The target, the flagellin biosynthesis protein FlgD from Flavobacteriales (possibly a single domain of it): MKYFKTLALIIIGSLSLSSFNTNTAYKCLIQMKNYSGEGAYVVISVLDEADNYVETLHVRGEDTEWYHDIDQWWDFYGKTRPSLDGKTGATIAGGRRAVTQFQLQPEWINKGYSLRFETAVEDQAYHLDDVKIKITSQLLEGKTTNGKGFIRFIKLLPL

The starting design, a 63-residue minibinder: MYEEVLRRVRAALAEIRRRGFAIPLYAELEQMLESGEASEEQLEALLEHLRRYYERKAARRRQ

Here is the predicted structure of the unmutated complex.
């Protein structure tokens, strides 16, 4: 029967689509040290086991001057600018705390991949590795990790 | 010429970072630079945008 076979293929296809969501979301608490001056830019990235950039997870510090200038270059380059939609927020003032969310791929967990938290305060410093920590089950279960720069500590919790 | 422009682009990025100015999408820019896909003309345009960005940020901080 043609309709039976067609119906079975549709059902199988629907089930396959429903099983595609493999990423897990996490809350990330970022507690800043008591620095003065401008709020810190914070960039959260994933590195592979050789410390190569894999993906940018979150950016704290939208800079409209940067986006205005660089958009013209991406247009000239002829490639789509990578989207940060849903991944941005304001700078974080000294002594303040922020909570953000991002997804991690299962392939990054316990596989030698790292999170890197870059921080910068205008006219003070840029810390490339304020936090750099392996993505392990222990980290993802809420272990506190101290920062070396403007971050006091970070903490990740499953959603 | 290509190598010289690339060195100047990287130097501009380093100076922006030294001043604590943000570089949103830095990882993506680095991947593009490492790929070698950008032409010399495109790298010169990027260098000009980075210089304009730096000058604007630096001038505002001197206010």
């Amino acid at each position: 029967m043609k309709y039976f076979k067609t119906l079975a293929l549709i059902i199988i296809g629907s089930l396959s689509l429903s099983s595609f969501n493999t990423n897990t979301a996490y809350k990330c608490l970022i507690q800043m040290k008591n620095y003065s001056g401008e709020g810190a830019y914070v960039v959260i990235s994933v590195l592979d086991e050789a410390d190569n950039y894999v993906e940018t997870l979150h950016v704290r510090g939208e800079d409209t001057e940067w986006y205005h200038d660089i958009d013209q270059w991406w247009d000239f380059y002829g490639k789509t600018r990578p989207s940060l939609d849903g991944k941005t927020g304001a700078t974080i003032a000294g002594g303040r705390r922020a909570v953000t969310q991002f997804q991690l791929q299962p392939e990054w967990i316990n596989k030698g991949y790292s999170l890197r938290f870059e921080t910068a305060v205008e006219d003070q410093a840029y810390h490339l590795d304020d936090v750099k920590i392996k993505i392990t089950s222990q980290l993802l279960e809420g272990k506190t990790t101290n920062g070396k720069g403007f971050i006091r500590f970070i903490k990740l919790l499953p959603l | 010429m290509y190598e010289e422009v690339l060195r100047r682009v990287r130097a501009a990025l380093a100076e922006i970072r030294r001043r604590g100015f943000a570089i949103p999408l830095y990882a993506e820019l680095e991947q593009m630079l490492e790929s070698g896909e950008a032409s010399e003309e495109q790298l010169e345009a990027l260098l000009e945008h980075l210089r304009r960005y730096y000058e604007r940020k630096a001038a505002r901080r001197r206010q």

The site centered on a helical stretch of the target, with aromatic Trp66, Tyr67, Trp73, Trp74, Phe76 and Tyr77 beside acidic Glu65 and Asp69. Nearby loops supplied Asp63, Glu122, Asp123, Lys79 and Arg81. The binder met this surface with three helices and their connecting loops. All structures and changes in binding described here were computed, not measured.

Trial 1, A27S+M32F+Q42L+H49R, was predicted to impair binding relative to the starting design. In the binder, Ala27 had rested against the target's Tyr53, Met32 and Gln42 against its Trp73 and Tyr77, and His49 had hydrogen-bonded to its Asp69 backbone. The variant could not be placed reliably, so the responsible substitution remained unknown.

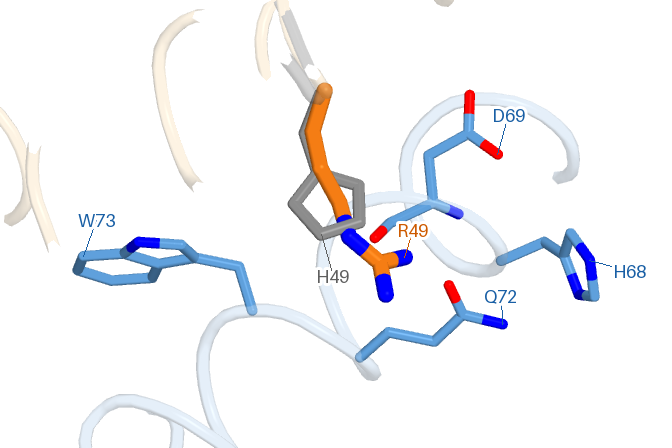
H49R overlaid on the earlier pose near target Asp69 and Trp73, with the old side chain gray, the new one orange and target residues blue. Dashes in these pictures mark polar contacts in a single prediction; a bond that most other predictions lack is treated as absent in the text.

In trial 2, Q31F+L46Y+R52Q+R56Q was predicted to be harmful. Binder Gln31 had hydrogen-bonded to the backbone of target Tyr53, and Leu46 had touched target Trp73. The third helix's Arg52 and Arg56 had formed salt bridges with target Asp69, which neutral glutamine cannot do. Lost charge pairing may have contributed, though the variant's pose was uncertain.

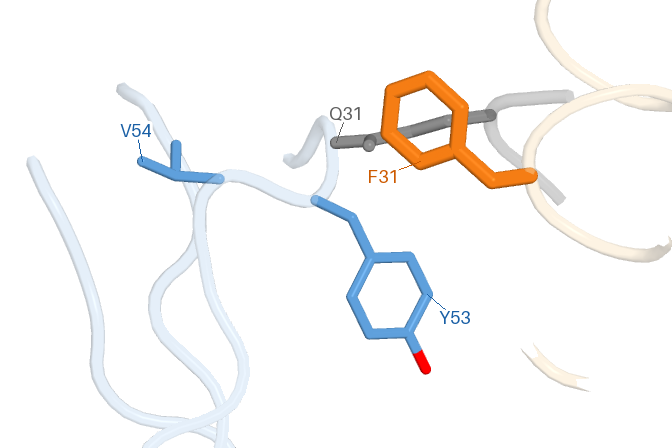
Q31F superimposed on the earlier pose beside target Tyr53 and Val54.

Trial 3 combined E41N+Q42I and was predicted to weaken binding. Both positions, early in the binder's third helix, had leaned on target Phe76. Asparagine is shorter than glutamate, and isoleucine branches close to the backbone, so either might have fitted the ring less well. No dependable pose emerged to check this.

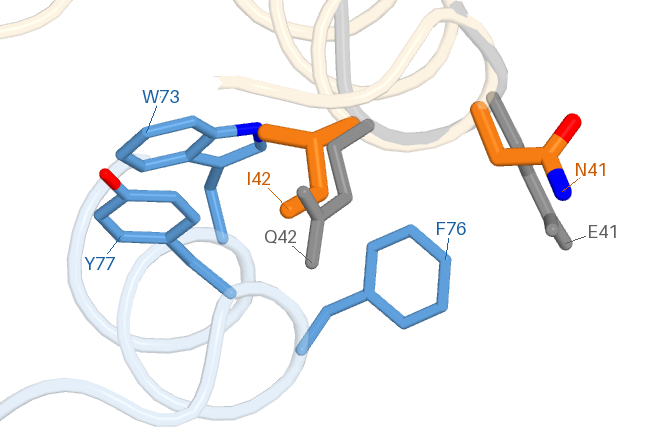
E41N and Q42I laid onto the earlier pose, with target Trp73, Phe76 and Tyr77.

A12Q+I23V+A38L+Q42H, in trial 4, was predicted to be helpful and became the current lead. In the binder's second loop, Leu38 reached target Trp73 as well as the Tyr77 that alanine had touched, plausibly covering more aromatic surface. Binder His42 kept glutamine's contacts, Val23 lay against target Tyr126 where isoleucine had met Trp66, and position 12 still had no steady partner. Elsewhere, binder Glu37 traded a salt bridge with target Lys79 for a hydrogen bond to Tyr77, and binder His49 gained a hydrogen bond to target Asp69. No single substitution could be credited.

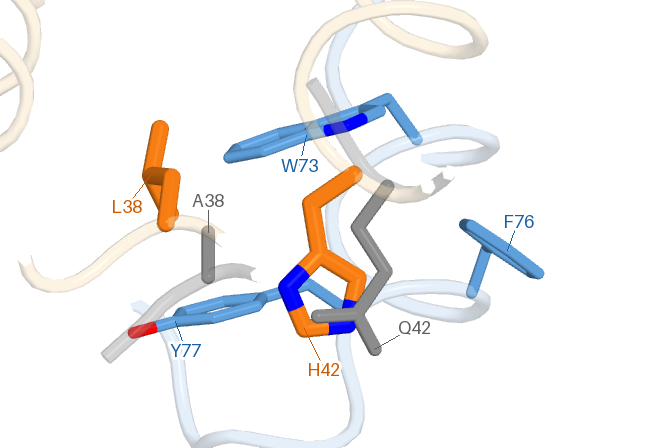
A38L and Q42H beside target Trp73, Phe76 and Tyr77.

Trial 5, R17Y+L46Q, was predicted to impair binding severely. Arg17, in the binder's first helix, had lain against target Tyr126, and binder Leu46 against target Trp73. Putting a polar amide in place of leucine may have spoiled a hydrophobic contact, but the variant's placement was too uncertain to tell.

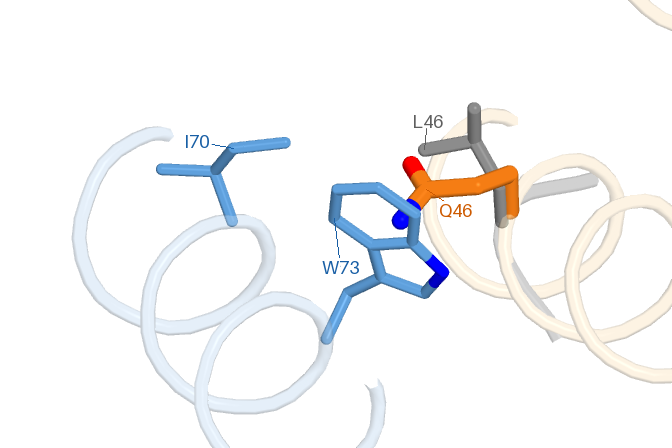
L46Q overlaid on the earlier pose near target Ile70 and Trp73.

The prediction for trial 6, F21L+E37W, was harmful. Both were binder loop positions: Phe21 had covered target Glu122, and Glu37 had hydrogen-bonded to target Tyr77. Leucine offers less surface, and tryptophan lacks glutamate's accepting oxygens. Either could have mattered, and no trustworthy pose was found.

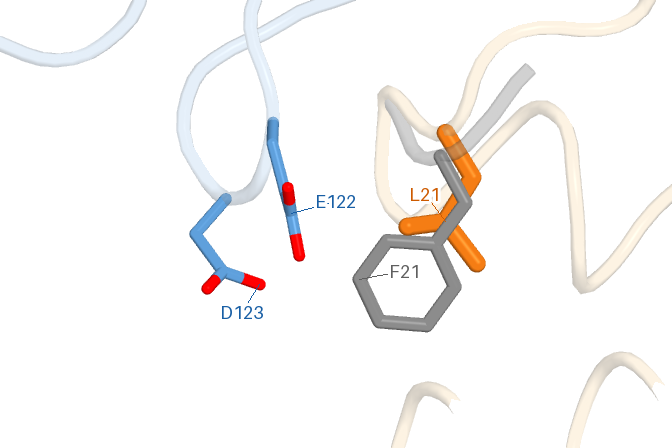
F21L with target Glu122 and Asp123.

In trial 7, R17M+H42S was predicted to be very harmful. It removed the charge from the binder side chain beside target Tyr126 and shrank the one against target Phe76 and Tyr77. Serine probably could not fill histidine's space, although the new contacts could not be established.

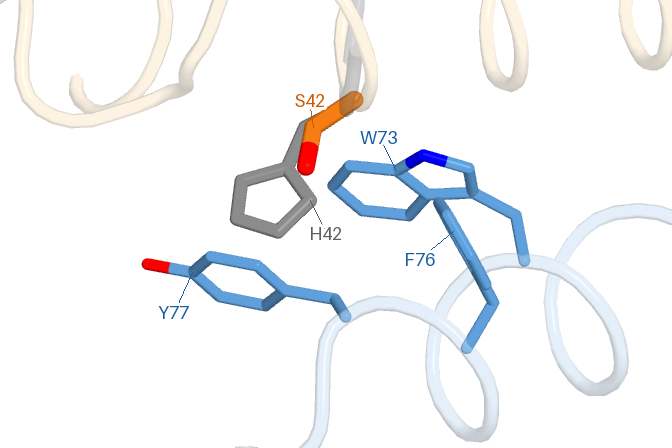
H42S set onto the earlier pose, with target Trp73, Phe76 and Tyr77.

Trial 8 tested H49I alone, which was predicted to impair binding greatly. His49, midway along the binder's third helix, had hydrogen-bonded to target Asp69 while touching Gln72 and Trp73. The variant had no reliable pose. A flat, polar ring seemed to suit this border between acidic and aromatic surfaces better than a branched hydrocarbon.

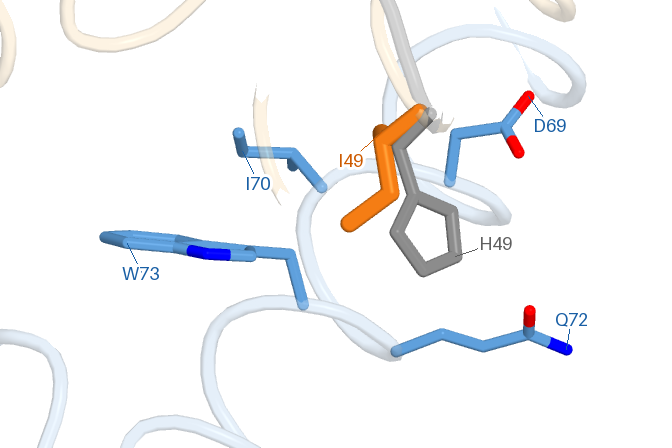
H49I superimposed on the earlier pose among target Asp69, Ile70, Gln72 and Trp73.

R19E+L46W+H49T+R56N, in trial 9, was also predicted to be strongly harmful. Binder Arg19 and Arg56 had paired with target Asp123 and Asp69, respectively, and glutamate at 19 would be expected to repel its former partner. The variant also replaced binder His49 and added bulk beside target Trp73. With no credible pose, these effects could not be separated.

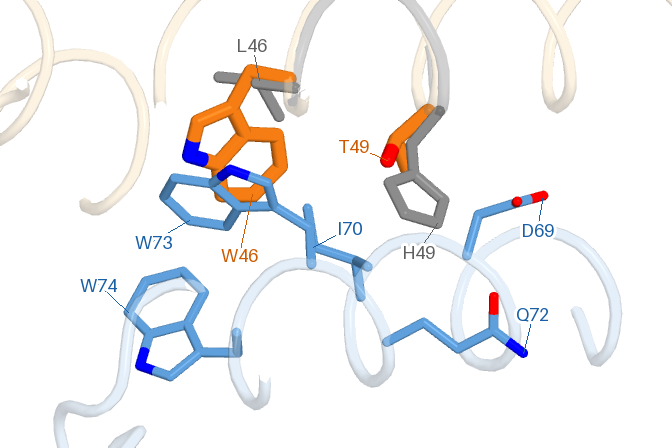
L46W and H49T laid onto the earlier pose near target Asp69, Trp73 and Trp74.

For trial 10, L25Y+M32I+E41Q+K57A, binding was predicted to be much weaker. Binder Leu25 had touched target Arg81, Met32 the target's Trp73, Trp74 and Tyr77, and Glu41 its Phe76. Alanine could not keep the salt bridges from binder Lys57 to target Asp63 and Glu122. That was one possible cause, but the pose remained unresolved.

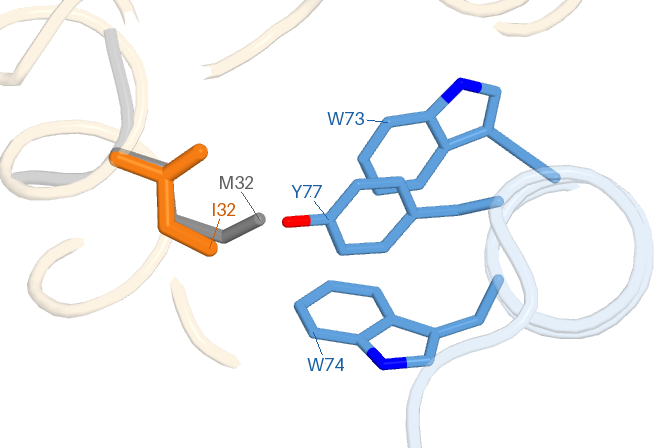
M32I overlaid on the earlier pose beside target Trp73, Trp74 and Tyr77.

Trial 11, R19H+A27S, was predicted to improve binding and became the current lead. Binder His19 kept the backbone hydrogen bond with target Asp123 but gave up arginine's salt bridge. In the binder's second helix, Ala27 had only grazed target Tyr53 and Glu118, whereas Ser27 hydrogen-bonded to the target's Arg116 and Glu118. A hydroxyl can both donate and accept, which may have offset that loss and the loss of a hydrogen bond from binder His49 to target Asp69. Neither substitution was tested alone, and A27S had also been part of the unfavorable set in trial 1.

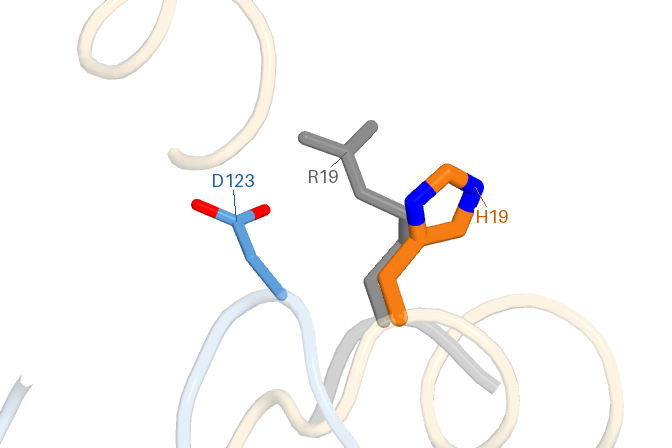
R19H next to target Asp123.

Trial 12 repeated H49I on this lead, and it was predicted to be very harmful. Binder His49 had been resting against target Asp69 and Ile70 without a steady hydrogen bond, yet isoleucine again left the binder with no convincing placement. This suggested that the ring's shape or general polarity mattered beyond that bond.

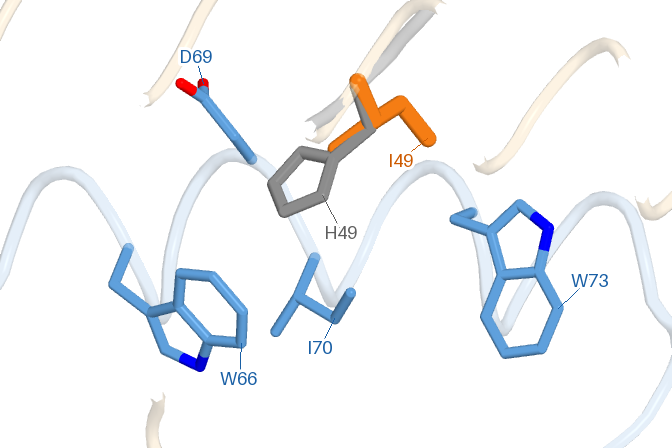
H49I set onto the earlier pose among target Trp66, Asp69, Ile70 and Trp73.

In trial 13, L25E was predicted to improve binding greatly, and the variant became the current lead. Leu25, in the binder's first loop, had simply touched target Arg81. Glutamate formed a salt bridge with that arginine, hydrogen-bonded to the target's Trp66 and Trp74, and lay against Trp74. Tryptophan carries a ring NH donor, so this apparently greasy spot probably offered polar partners that leucine could not satisfy. Binder His49 also regained its hydrogen bond to target Asp69, while binder Arg56 and Lys57 made new contacts with target Glu65.

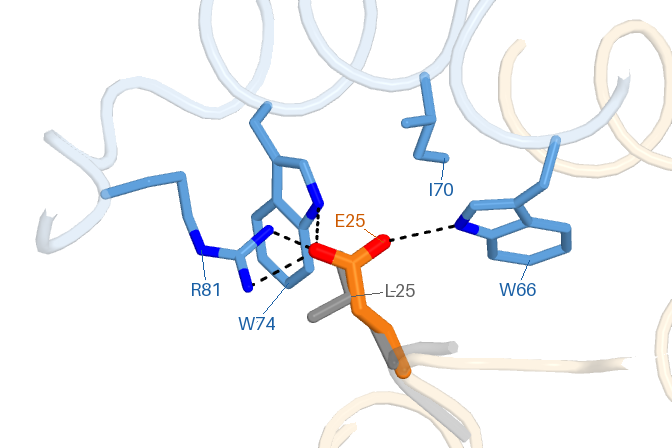
L25E among target Trp66, Ile70, Trp74 and Arg81.

R17T+G20E+E28W+Y53W, in trial 14, was predicted to impair binding sharply. Binder Trp28 reached target Ile70 and Trp73 but forfeited glutamate's salt bridge with Lys79. Binder Trp53 kept a hydrogen bond to target Asp63 while losing touch with Glu65, although binder Arg56 gained a salt bridge there. Binder Thr17 no longer reached target Tyr126, and Glu20 touched target Gln124 in place of glycine's backbone bond with Glu122. Backbone bonds from binder His19 and Val23 to target Asp123 and Tyr126 vanished too. The added hydrophobic contact apparently could not compensate for loosening this loop.

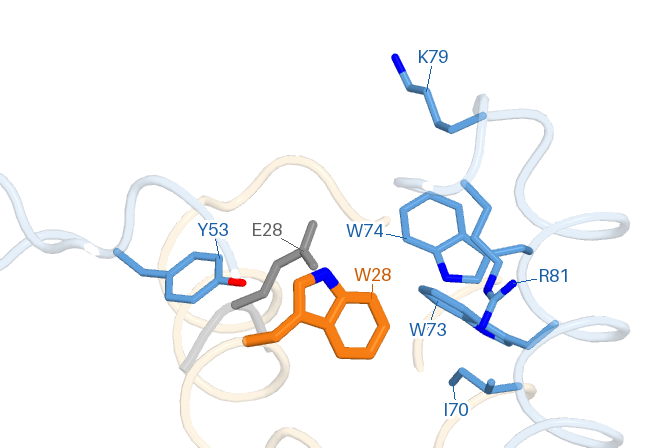
E28W with target Tyr53, Ile70, Trp73, Trp74, Lys79 and Arg81.

Trial 15, P24V+L38S, was predicted to be highly harmful. Binder Pro24 had nestled against target Trp66 and Tyr67, and Leu38 against the target's Trp73 and Tyr77. Valine lacks proline's backbone constraint, and serine offers little hydrophobic surface. Both were plausible costs, though the variant could not be positioned with confidence.

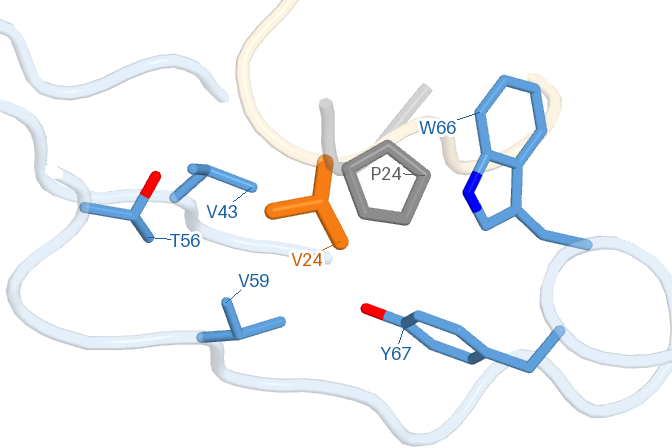
P24V superimposed on the earlier pose near target Trp66 and Tyr67.

A large loss of binding was predicted for A22G+V23I+H42E+H49I in trial 16. Binder Ala22 had touched target Tyr41, Val23 the target's Trp66 and Tyr126, and His42 its Phe76 and Tyr77. No firm pose was obtained. H49I, which replaced a hydrogen-bond partner of target Asp69, had been damaging alone and might have sufficed here, so little was learned about the others.

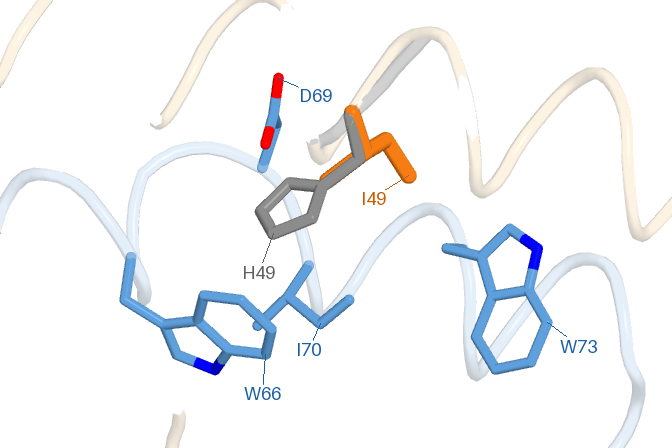
H49I laid onto the earlier pose beside target Trp66, Asp69, Ile70 and Trp73.

In trial 17, E25Q+R52Y was predicted to impair binding heavily. It neutralized the binder side chains that had formed salt bridges with target Arg81 and Asp69, respectively. Glutamine nearly matches glutamate in shape, so charge at 25 may have mattered, but the second substitution and an uncertain pose left that open.

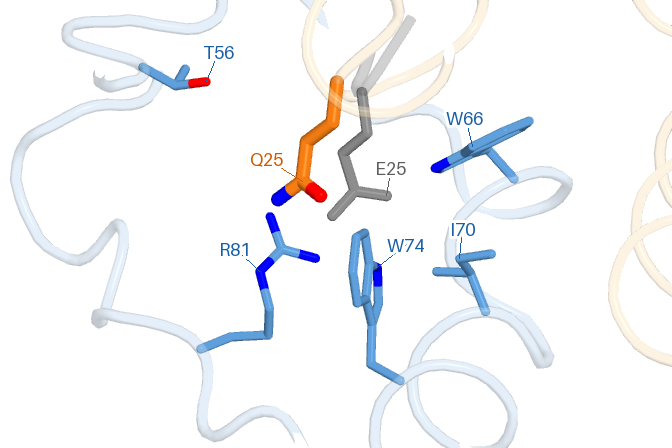
E25Q overlaid on the earlier pose near target Trp66, Trp74 and Arg81.

Trial 18, M32G alone, was predicted to be harmful. Met32, in the binder's second helix, had lain against target Trp73, Trp74 and Tyr77, whereas glycine made no lasting contact. Binder Glu37 also lost its hydrogen bond to target Tyr77, and binder Arg56 its packing with target Glu65. Methionine's flexible chain probably filled the space between the rings, and glycine may also have loosened the helix.

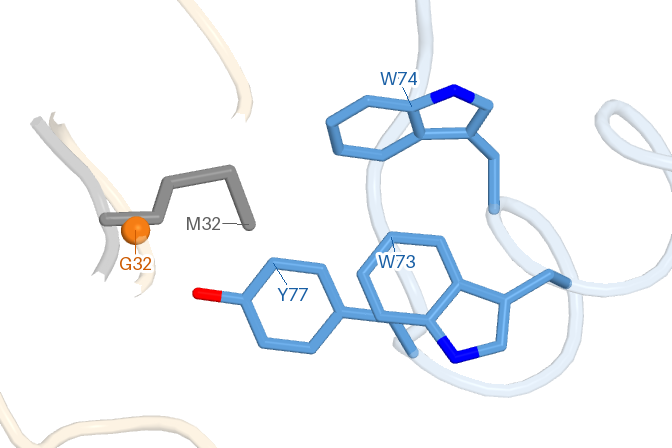
M32G beside target Trp73, Trp74 and Tyr77.

The best design was the lead from trial 13, carrying A12Q+R19H+I23V+L25E+A27S+A38L+Q42H. It had a confidently modeled interface and was predicted to bind far better than the starting design.

Its sequence: MYEEVLRRVRAQLAEIRRHGFAVPEYSELEQMLESGELSEEHLEALLEHLRRYYERKAARRRQ

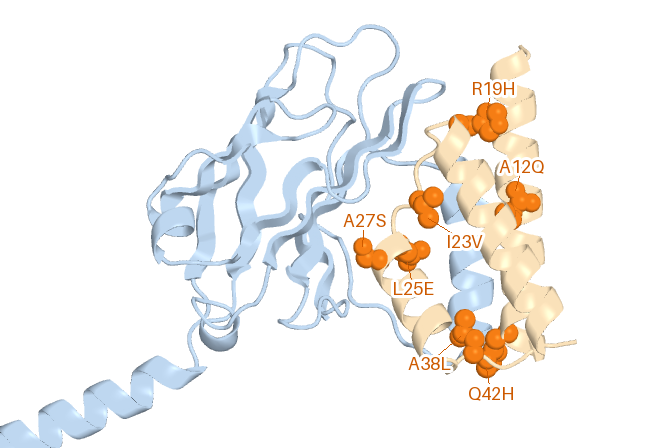
The whole final complex, with the target pale blue, the binder pale orange and side chains that differ from the start as orange spheres.

For this target, the predictions favored hydrophobic coverage together with well-placed polar groups. Single substitutions gave the clearest evidence: the binder did best with glutamate at 25 facing target Arg81, Trp66 and Trp74, histidine at 49 beside target Asp69, and methionine at 32 against the target's Trp73, Trp74 and Tyr77.

Combined substitutions gave softer support for binder Leu38, His42 and Leu46 over the aromatic patch around target Trp73, and for a small hydroxyl at 27 near target Arg116 and Glu118. The favored designs also kept binder Arg52, Arg56 and Lys57 opposite the target's acidic residues, Pro24 against target Trp66 and Tyr67, and backbone hydrogen bonds from binder residues 19 to 23 to target Glu122, Asp123 and Tyr126.

The predictions argued most directly against isoleucine at binder position 49, glycine at 32 and a return to leucine at 25. More tentatively, they disfavored removing the third helix's positive charges, disturbing the first loop's backbone bonds, or adding bulky aromatics merely because the target surface was aromatic.